The target is abortive phage resistance protein abiP from Erythrobacteraceae, or possibly one domain of it.

Target sequence: MVYFLRHRGAAGMMRSWEKTYEKYQNDLGHYFRFLYHLVRYVDRSATDEKHFYIQILRATLSESELILIAVNCCYGEGRDKFKKLVEDHALLHNLSEKAQREFDLGKMMGSGAFGA

Starting antibody Fv, with heavy (H:) and light (L:) chains each numbered sequentially: VH: DVQLQESGPSLVKPSQTLSLTCSVTGDSVSRFFWSWIRKFPGNRLEYMGYVFSSGSTLYNPSLKSRISITRDTSKNQYYLDLNSVTTEDTATYYCANGYLDYWGQGTLVTVSA VL: DIVLTQSPATLSVTPGNSVSLSCRASQSIYSALHWYQQKSHESPRLLIKAASELESGIPSRFSGSGSGTDFTLSINSVETEDFGMYFCQQAYTLLFTFGGGTKLEIK

Computed backbone of the complex, before any changes:
């Protein structure tokens, strides 16, 4: 659904995400709020082991979850606060280059999100 | 049906702040994003920027230090403030939904001493 | 910025004839191009989305074509209410830009 609208540009991707988000808002909203606060908690902790906890978190995220996070940060509500945390902690490190191209993420996300 | 209507002064003096209101009916300003556009004499359109539902904004770089777009969800309105105006800011100002599907009627603002 | 160049600047036509308006982008925008009509004392009216998708309520004499950098708006059998300004707009990035416009006027 979101995939075949990339040729319609950023506005087209936002329209597709808006429709998807509205349809599944109860599930997606809770998921993104939980994940945001979890990453924020690790980010604000005084521990010297932030990298380790983020590695564990990345290991629990499927390709499908990484795609949802990326699309929300580029085209949805995640653009405000969550995107910066994603970039700061390379949360999308495991996202395939194929998916990055398919969703045109390189123009919308800082390279830090992917571990560069 | 979604309707947008601009309101505000039609005359602003140089160096002052141009402040406009867009009133929205048939949709909520808390949904996704909302845009401002202006049309100069000579038919040149310029996208000014948007405010997103979270309150985050995008501004045209040519206006970045002077422009502010905000919203008030309780009134279902969003606003344009353009600081330090000059006669070159004389234009018809439009509000629109974020994707520019629906436009307001437009309001002519003249910047003159 | 993505620059859109519209040509011609003015197009004179006798009602009943057909016309084509051109919009060229400074880089590929795929199909992320919209067409608007603006008559005197009116706000812009969306005609075509995504290069070729006719907006609901727009007469079928309007059509759009093209992709990449070259785009065309066609009007078959121009009617008197069609005279006015026509603008293209790119939606490939969220910093939307517009063409300089084509004025369609009676010959």
């Amino acid at each position: 659904m979101v995939y075949f609208l990339r040729h319609r540009g950023a506005a087209g991707m936002m329209r597709s995400w808006e429709k998807t988000y509205e349809k599944y808002q109860n599930d997606l909203g809770h998921y993104f709020r939980f994940l945001y606060h979890l990453v924020r908690y690790v980010d604000r902790s005084a521990t010297d082991e932030k990298h380790f906890y983020i590695q564990i978190l990345r290991a629990t995220l499927s390709e499908s979850e990484l795609i949802l996070i990326a699309v929300n940060c580029c085209y949805g509500e995640g653009r405000d606060k969550f995107k910066k945390l994603v970039e700061d902690h390379a949360l999308l490190h495991n996202l395939s280059e194929k998916a990055q191209r398919e969703f045109d993420l390189g123009k919308m996300m800082g390279s830090g999100a992917f571990g560069a | 049906d979604v309707q947008l209507q601009e309101s505000g002064p039609s005359l602003v003096k140089p160096s002052q702040t141009l402040s406009l209101t867009c009133s929205v009916t048939g949709d909520s300003v808390s949904r996704f994003f909302w845009s401002w556009i202006r049309k100069f004499p000579g038919n040149r359109l310029e996208y000014m920027g948007y405010v997103f539902s979270s309150g985050s904004t995008l501004y045209n770089p040519s206006l970045k230090s002077r422009i502010s777009i905000t919203r008030d969800t309780s009134k279902n309105q969003y606003y344009l403030d353009l600081n330090s105006v000059t006669t070159e800011d004389t234009a018809t100002y439009y509000c629109a939904n974020g994707y520019l599907d629906y436009w307001g009627q437009g309001t002519l603002v003249t910047v003159s001493a | 910025d993505i620059v859109l160049t519209q040509s011609p600047a003015t197009l004179s036509v006798t009602p009943g004839n057909s016309v084509s308006l051109s919009c060229r982008a400074s880089q590929s925008i795929y199909s992320a191009l919209h067409w608007y009509q603006q008559k005197s004392h009116e706000s812009p009216r969306l005609l075509i989305k995504a290069a070729s998708e006719l907006e609901s309520g727009i007469p079928s004499r309007f059509s759009g074509s093209g992709s990449g950098t070259d785009f065309t708006l066609s009007i078959n059998s121009v009617e008197t209410e069609d005279f006015g300004m026509y603008f293209c707009q790119q939606a490939y990035t969220l910093l939307f830009t517009f063409g300089g416009g084509t004025k369609l006027e009676i010959k």

Every structure here is a computer model, and every binding outcome is a prediction drawn from those models, not a measurement.

## Lysine at H:53

Predicted binding after H:S53->K is about the same. The starting design has no reliable pose to compare with, but the new lysine rests against the target's E77 and forms a salt bridge with it. The charges suit each other, yet that brings no clear gain, so the starting design remains the template.

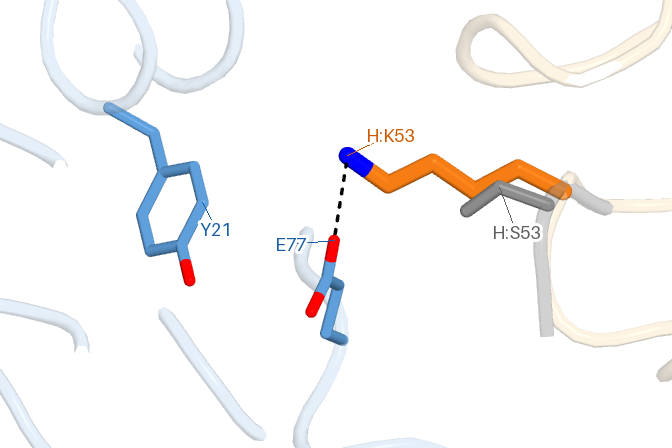
H:S53->K near target Y21 and E77, with the old side chain gray, the new one orange and target residues blue. The close-ups each come from a single predicted structure, whose polar contacts are dashed; some don't hold up in repeat predictions, and the text doesn't count them.

## Four changes across the heavy loops

The modeled outcome of combining H:R31->K, H:F33->P, H:L58->Y and H:D101->E is a loss. Neither design settles into a dependable pose, so contacts cannot say which change hurts. The set is dropped.

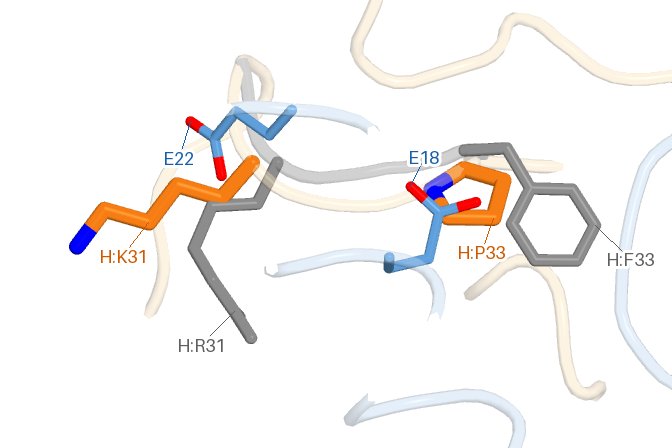
H:R31->K and H:F33->P, superimposed near target E18 and E22.

## Isoleucine at L:91

Basically, L:A91->I pushes predicted binding downward. It puts a larger, branched side chain into CDR-L3, but with both poses uncertain, the cause is unclear. The alanine stays.

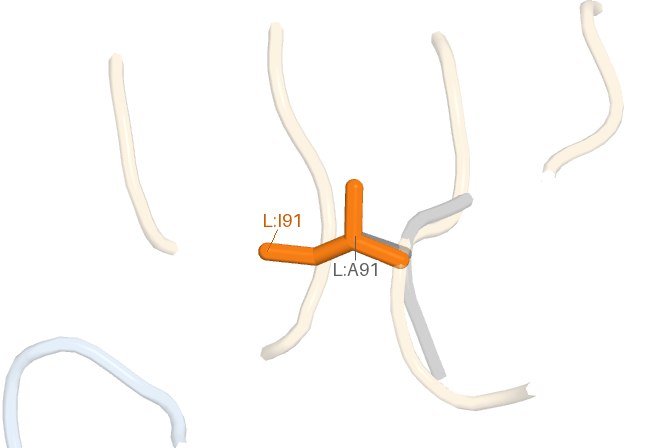
L:A91->I, superimposed, with no target residue close enough to draw.

## Glutamine at H:54

Honestly, the H:S54->Q variant looks like an improvement in the predictions. A credible pose emerges, with the glutamine lying against target D80 and hydrogen bonding to it through its own backbone. Serine has the same backbone, so the longer side chain may help by adding contact surface. This becomes the template.

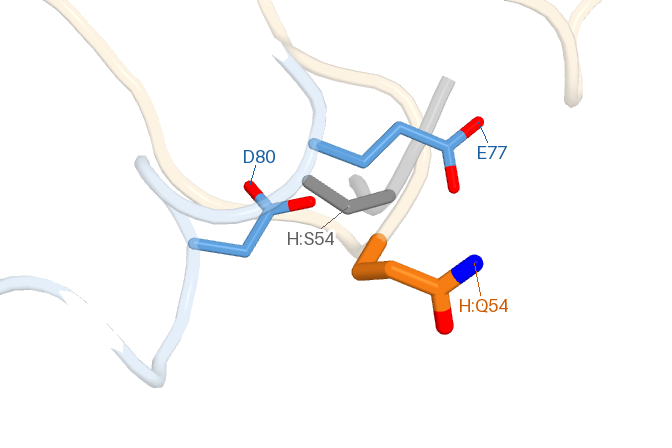
H:S54->Q beside target E77 and D80.

## Serine at L:32

Binding after L:A32->S is predicted to be weaker. The alanine sits against target R8, and with serine the model no longer places the antibody reliably. In this setting, a hydroxyl may be a poor trade for that small nonpolar contact. The template is unchanged.

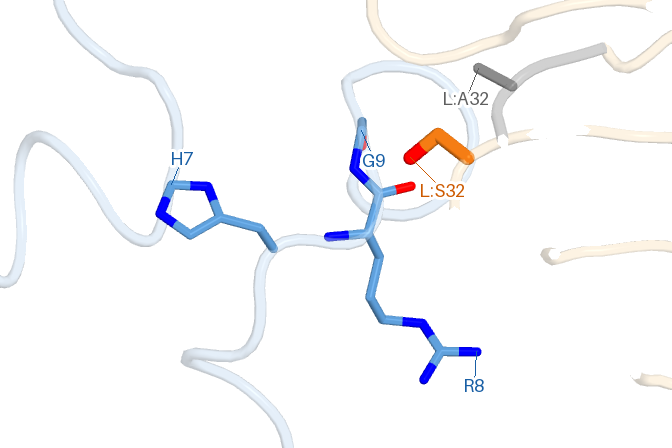
L:A32->S beside target residues H7, R8 and G9.

## Changes to both first loops

The predicted outcome of making H:R31->K, H:F33->Y, L:S31->E and L:A32->S together is a large improvement.

H:F33 touches target M14, whereas the tyrosine reaches M14, E18 and Y75. Its backbone hydrogen bonds to E18, and its new hydroxyl to the backbone of Y75. H:K31 lies against E22, giving up the arginine's salt bridge with E18. On the light chain, L:E31 exchanges a backbone hydrogen bond with the target's histidine 7 for a salt bridge with R8, and L:S32 hydrogen bonds to R8's backbone.

The pose shifts too. H:F32 meets E22, H:Y50 meets M14, and H:F52 moves from M14 and R79 to W17, while H:S53 loses its hydrogen bond to D80. No single change can claim the credit, and L:A32->S alone is unfavorable, so context seems to matter. All four go into the template.

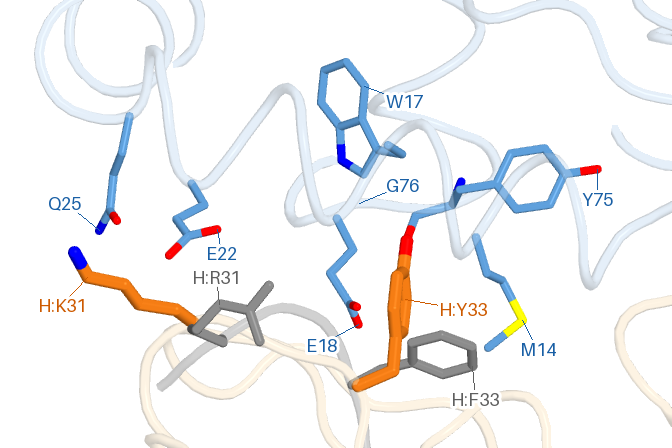
H:F33->Y and H:R31->K, superimposed near target M14, W17, E18, E22 and Y75.

## Four changes in CDR-H1 and CDR-H2

Basically, combining H:F32->Y, H:Y33->P, H:Q54->R and H:L58->Y sends predicted binding sharply downward. In the template, H:F32 lies against E18 and E22, H:Q54 against E77 and H:L58 against R79, but the variant has no trustworthy pose. Proline is a plausible suspect, since it lacks H:Y33's aromatic ring, hydroxyl and backbone NH, though it is not tested alone. None of these is kept.

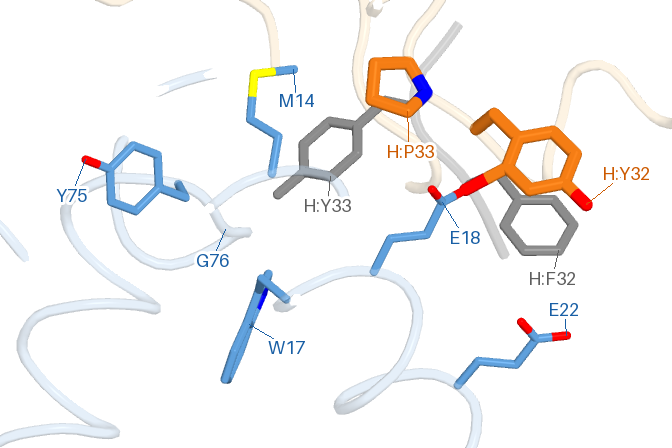
H:Y33->P and H:F32->Y near target M14, W17, E18, E22 and Y75.

## Isoleucine at L:91 in a new setting

Honestly, the L:A91->I variant looks like a big step backward for predicted binding. The template's alanine makes backbone-to-backbone hydrogen bonds with target A10 and A11, and the variant's placement is uncertain. Such bonds need the chains to come close, and isoleucine probably leaves too little room. Alanine stays again.

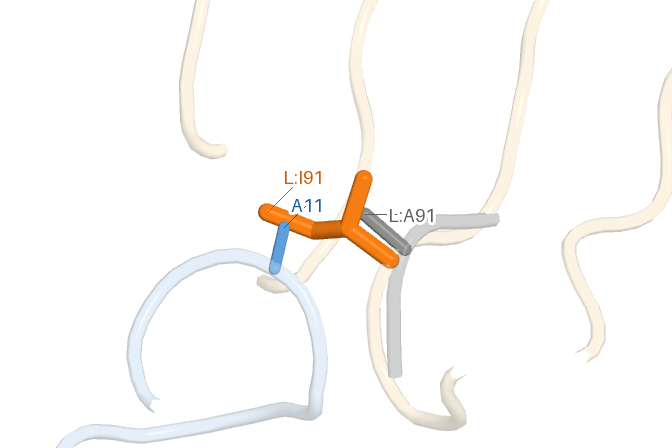
L:A91->I, superimposed near target A11.

## Glutamate at H:53

Modeled binding after H:S53->E is much weaker. The serine touches target Y21, while glutamate leaves no convincing pose. With E18, E22 and E77 nearby, charge repulsion is a likely reason, which fits lysine being tolerated here earlier. The template keeps serine.

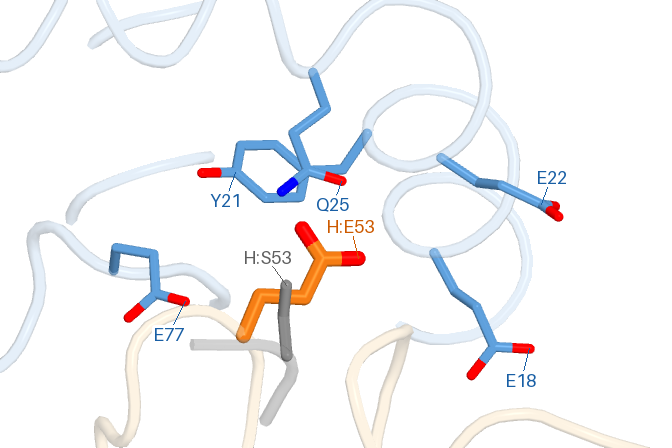
H:S53->E, superimposed near target E18, Y21, E22, Q25 and E77.

## Glutamate at H:58

The outcome of H:L58->E for predicted engagement is an improvement. The leucine lies against target R79, but the glutamate makes no lasting contact, even with that arginine. Elsewhere, H:F32 moves from E22 to M14, H:Y33 loses its contacts with E18, and H:D27 comes near the like-charged E18 and E22. These shifts do not clearly explain the gain. The variant becomes the template.

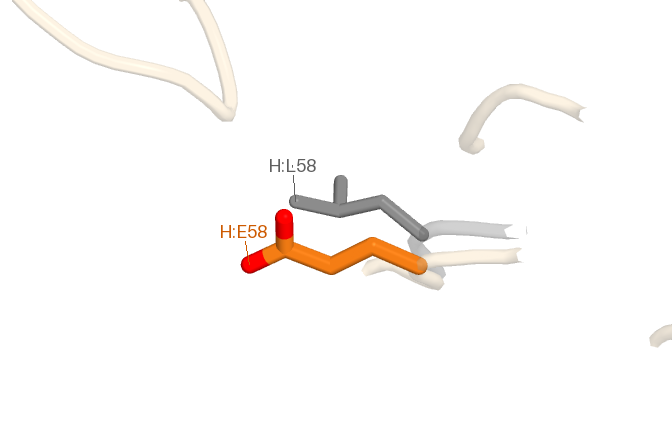
H:L58->E, superimposed, with no target residue close enough to draw.

## Leucine at H:52

Basically, H:F52->L drives predicted binding far downward. The phenylalanine now covers target G76, R79 and D80, and with leucine the pose becomes unreliable. Both are hydrophobic, so this loop seems to need the broad, flat ring. Phenylalanine is retained.

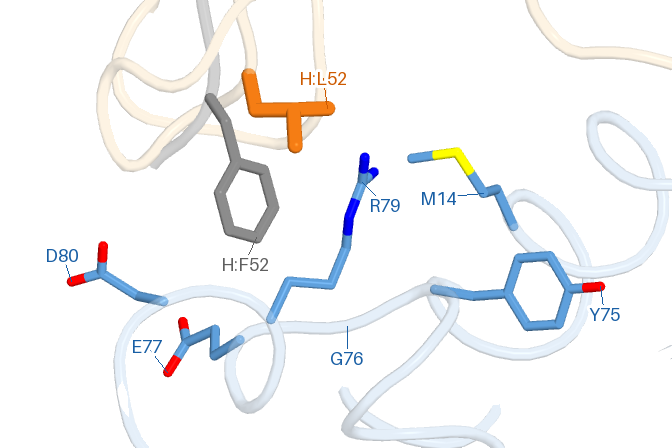
H:F52->L near target M14, G76, R79 and D80.

## Arginine at H:32

Honestly, the H:F32->R variant looks like a step backward in the model. Phenylalanine nestles against target M14, W17 and E18. Arginine keeps E18 and adds a salt bridge with E22, and H:D27's like-charge contacts disappear. However, position H:32 loses M14 and W17, and L:L94 loses M14 too. Nonpolar packing appears to be worth more here than better charge pairing, and the template stands.

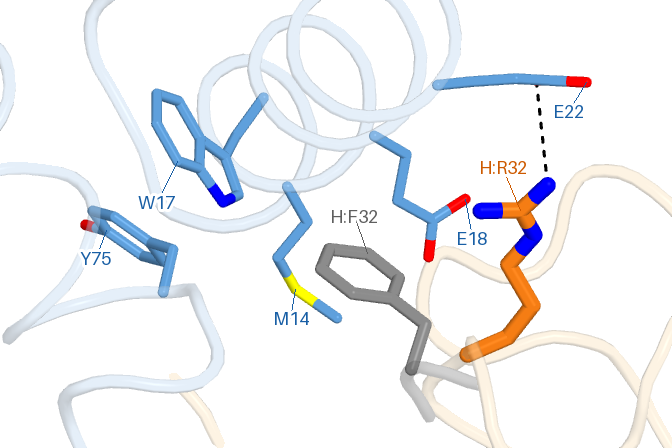
H:F32->R near target M14, W17, E18 and E22.

## Changes in CDR-H2 and CDR-L1

Binding after H:Y50->W, H:F52->Y, L:Y30->E and L:E31->I is expected to be much weaker. H:Y50 hydrogen bonds to target R79, and both it and H:F52 lie against that arginine. L:Y30 rests on R8, which L:E31 holds in a salt bridge. The variant alters the partners of both arginines and has no dependable pose, so the blame cannot be divided. It is set aside.

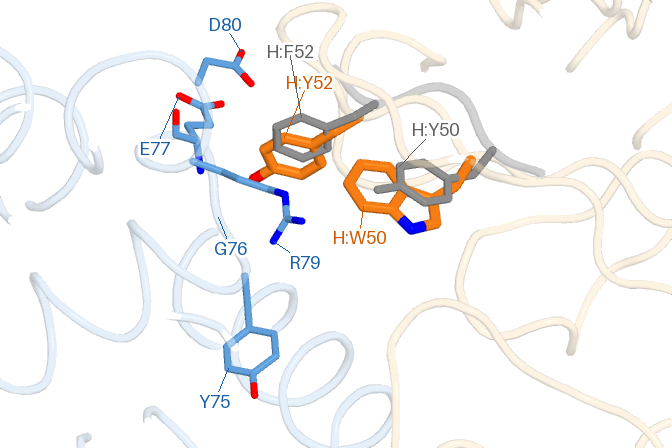
H:F52->Y and H:Y50->W near target Y75, G76, E77, R79 and D80.

## One heavy and three light changes

The computed outcome of H:F52->S, L:S32->H, L:K49->W and L:L94->M is a large loss. In the template, L:S32 only grazes R8 and G9, framework residue L:K49 sits near the like-charged R15, and L:L94 touches M14. The variant cannot be placed with confidence. Removing the H:F52 ring may be enough to explain that, given the leucine result, though the other changes could contribute. All are dropped.

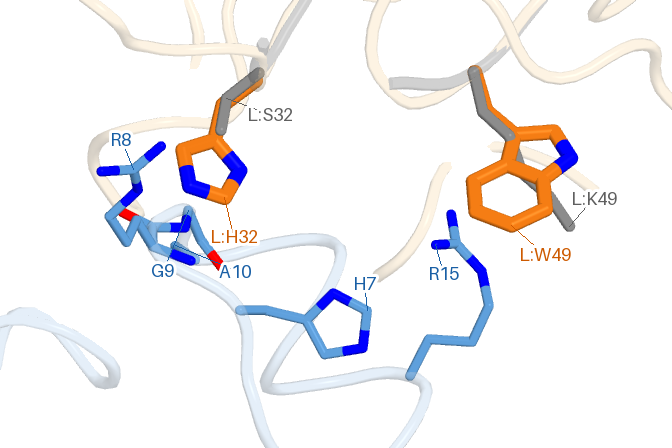
L:S32->H and L:K49->W, superimposed near target R8, G9, A10 and R15.

## Methionine at H:33

Basically, H:Y33->M pushes modeled binding steeply downward. The tyrosine fits against target M14, Y75 and R79, hydrogen bonding to R79 and to the backbone of Y75. Methionine yields no reliable pose, probably because it offers neither the rigid ring nor the hydroxyl. Tyrosine stays.

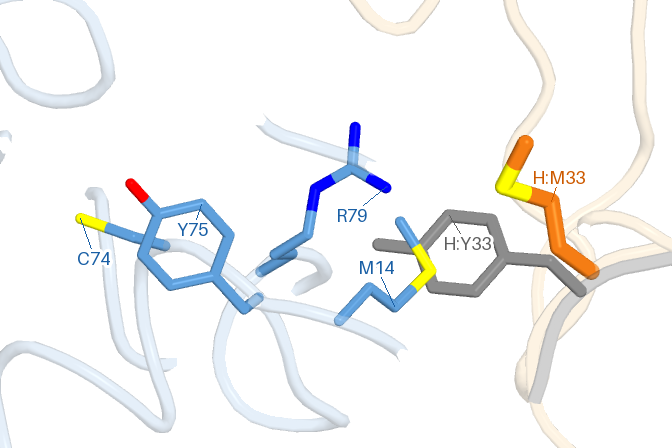
H:Y33->M near target M14, C74, Y75 and R79.

## Glutamate at H:33

Honestly, the H:Y33->E variant looks like a major step backward in the predictions. Glutamate could in principle pair with R79, but no convincing pose forms. It likely cannot replace the ring's packing against M14 and Y75, so the template is unchanged.

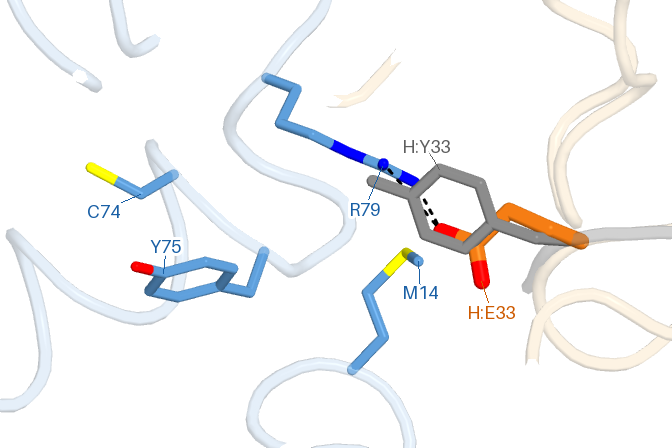
H:Y33->E near target M14, C74, Y75 and R79.

## Isoleucine at L:94

Predicted binding after L:L94->I is about the same. Isoleucine keeps leucine's contact with target M14 and adds A10, while L:F96 loses A10. The contact seems simply to pass between neighbors, and leucine is kept.

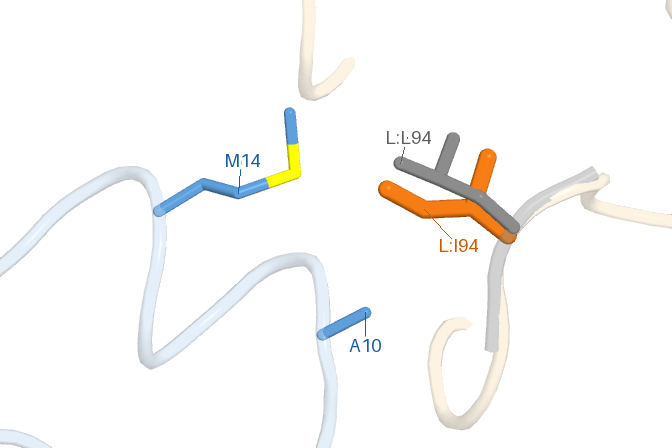
L:L94->I beside target A10 and M14.

## What this target wants

The best design carries H:R31->K, H:F33->Y, H:S54->Q, H:L58->E, L:S31->E and L:A32->S. It has a confidently modeled interface and is predicted to bind far better than the start.

Final sequence: VH: DVQLQESGPSLVKPSQTLSLTCSVTGDSVSKFYWSWIRKFPGNRLEYMGYVFSQGSTEYNPSLKSRISITRDTSKNQYYLDLNSVTTEDTATYYCANGYLDYWGQGTLVTVSA VL: DIVLTQSPATLSVTPGNSVSLSCRASQSIYESLHWYQQKSHESPRLLIKAASELESGIPSRFSGSGSGTDFTLSINSVETEDFGMYFCQQAYTLLFTFGGGTKLEIK

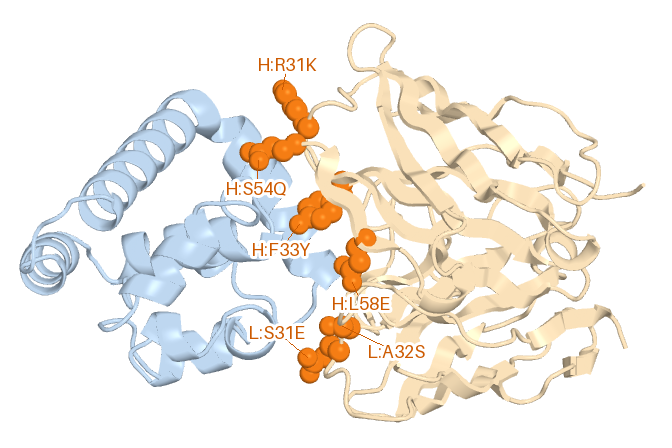
The final complex, with the target pale blue, the binder pale orange and the changed side chains as orange spheres.

The predictions favor aromatic rings on the heavy chain: phenylalanine at H:32 against M14 and W17, tyrosine at H:33 linking M14, Y75 and R79, and phenylalanine at H:52 over G76, R79 and D80. Around them, H:Y50 hydrogen bonds to R79, H:S53 and H:Q54 to E77, and H:S56 to D80. In CDR-H3, H:Y99 lies along A11, M14 and R15, and H:D101 pairs with R15, though none of these two residues' roles is tested alone.

On the light chain, the models favor a small residue at L:91, where the backbone meets A10 and A11. L:Y92 extends that backbone pairing and reaches D104 and K107. Target R8 is held by the rings of L:Y30 and L:Y92 and the charge of L:E31, while L:94 accepts leucine or isoleucine against M14.

The predictions argue against giving up the rings at H:32, H:33 or H:52, adding bulk at L:91, or putting an acid at H:53. They also suggest that a new salt bridge is not enough by itself, especially when it costs nonpolar packing.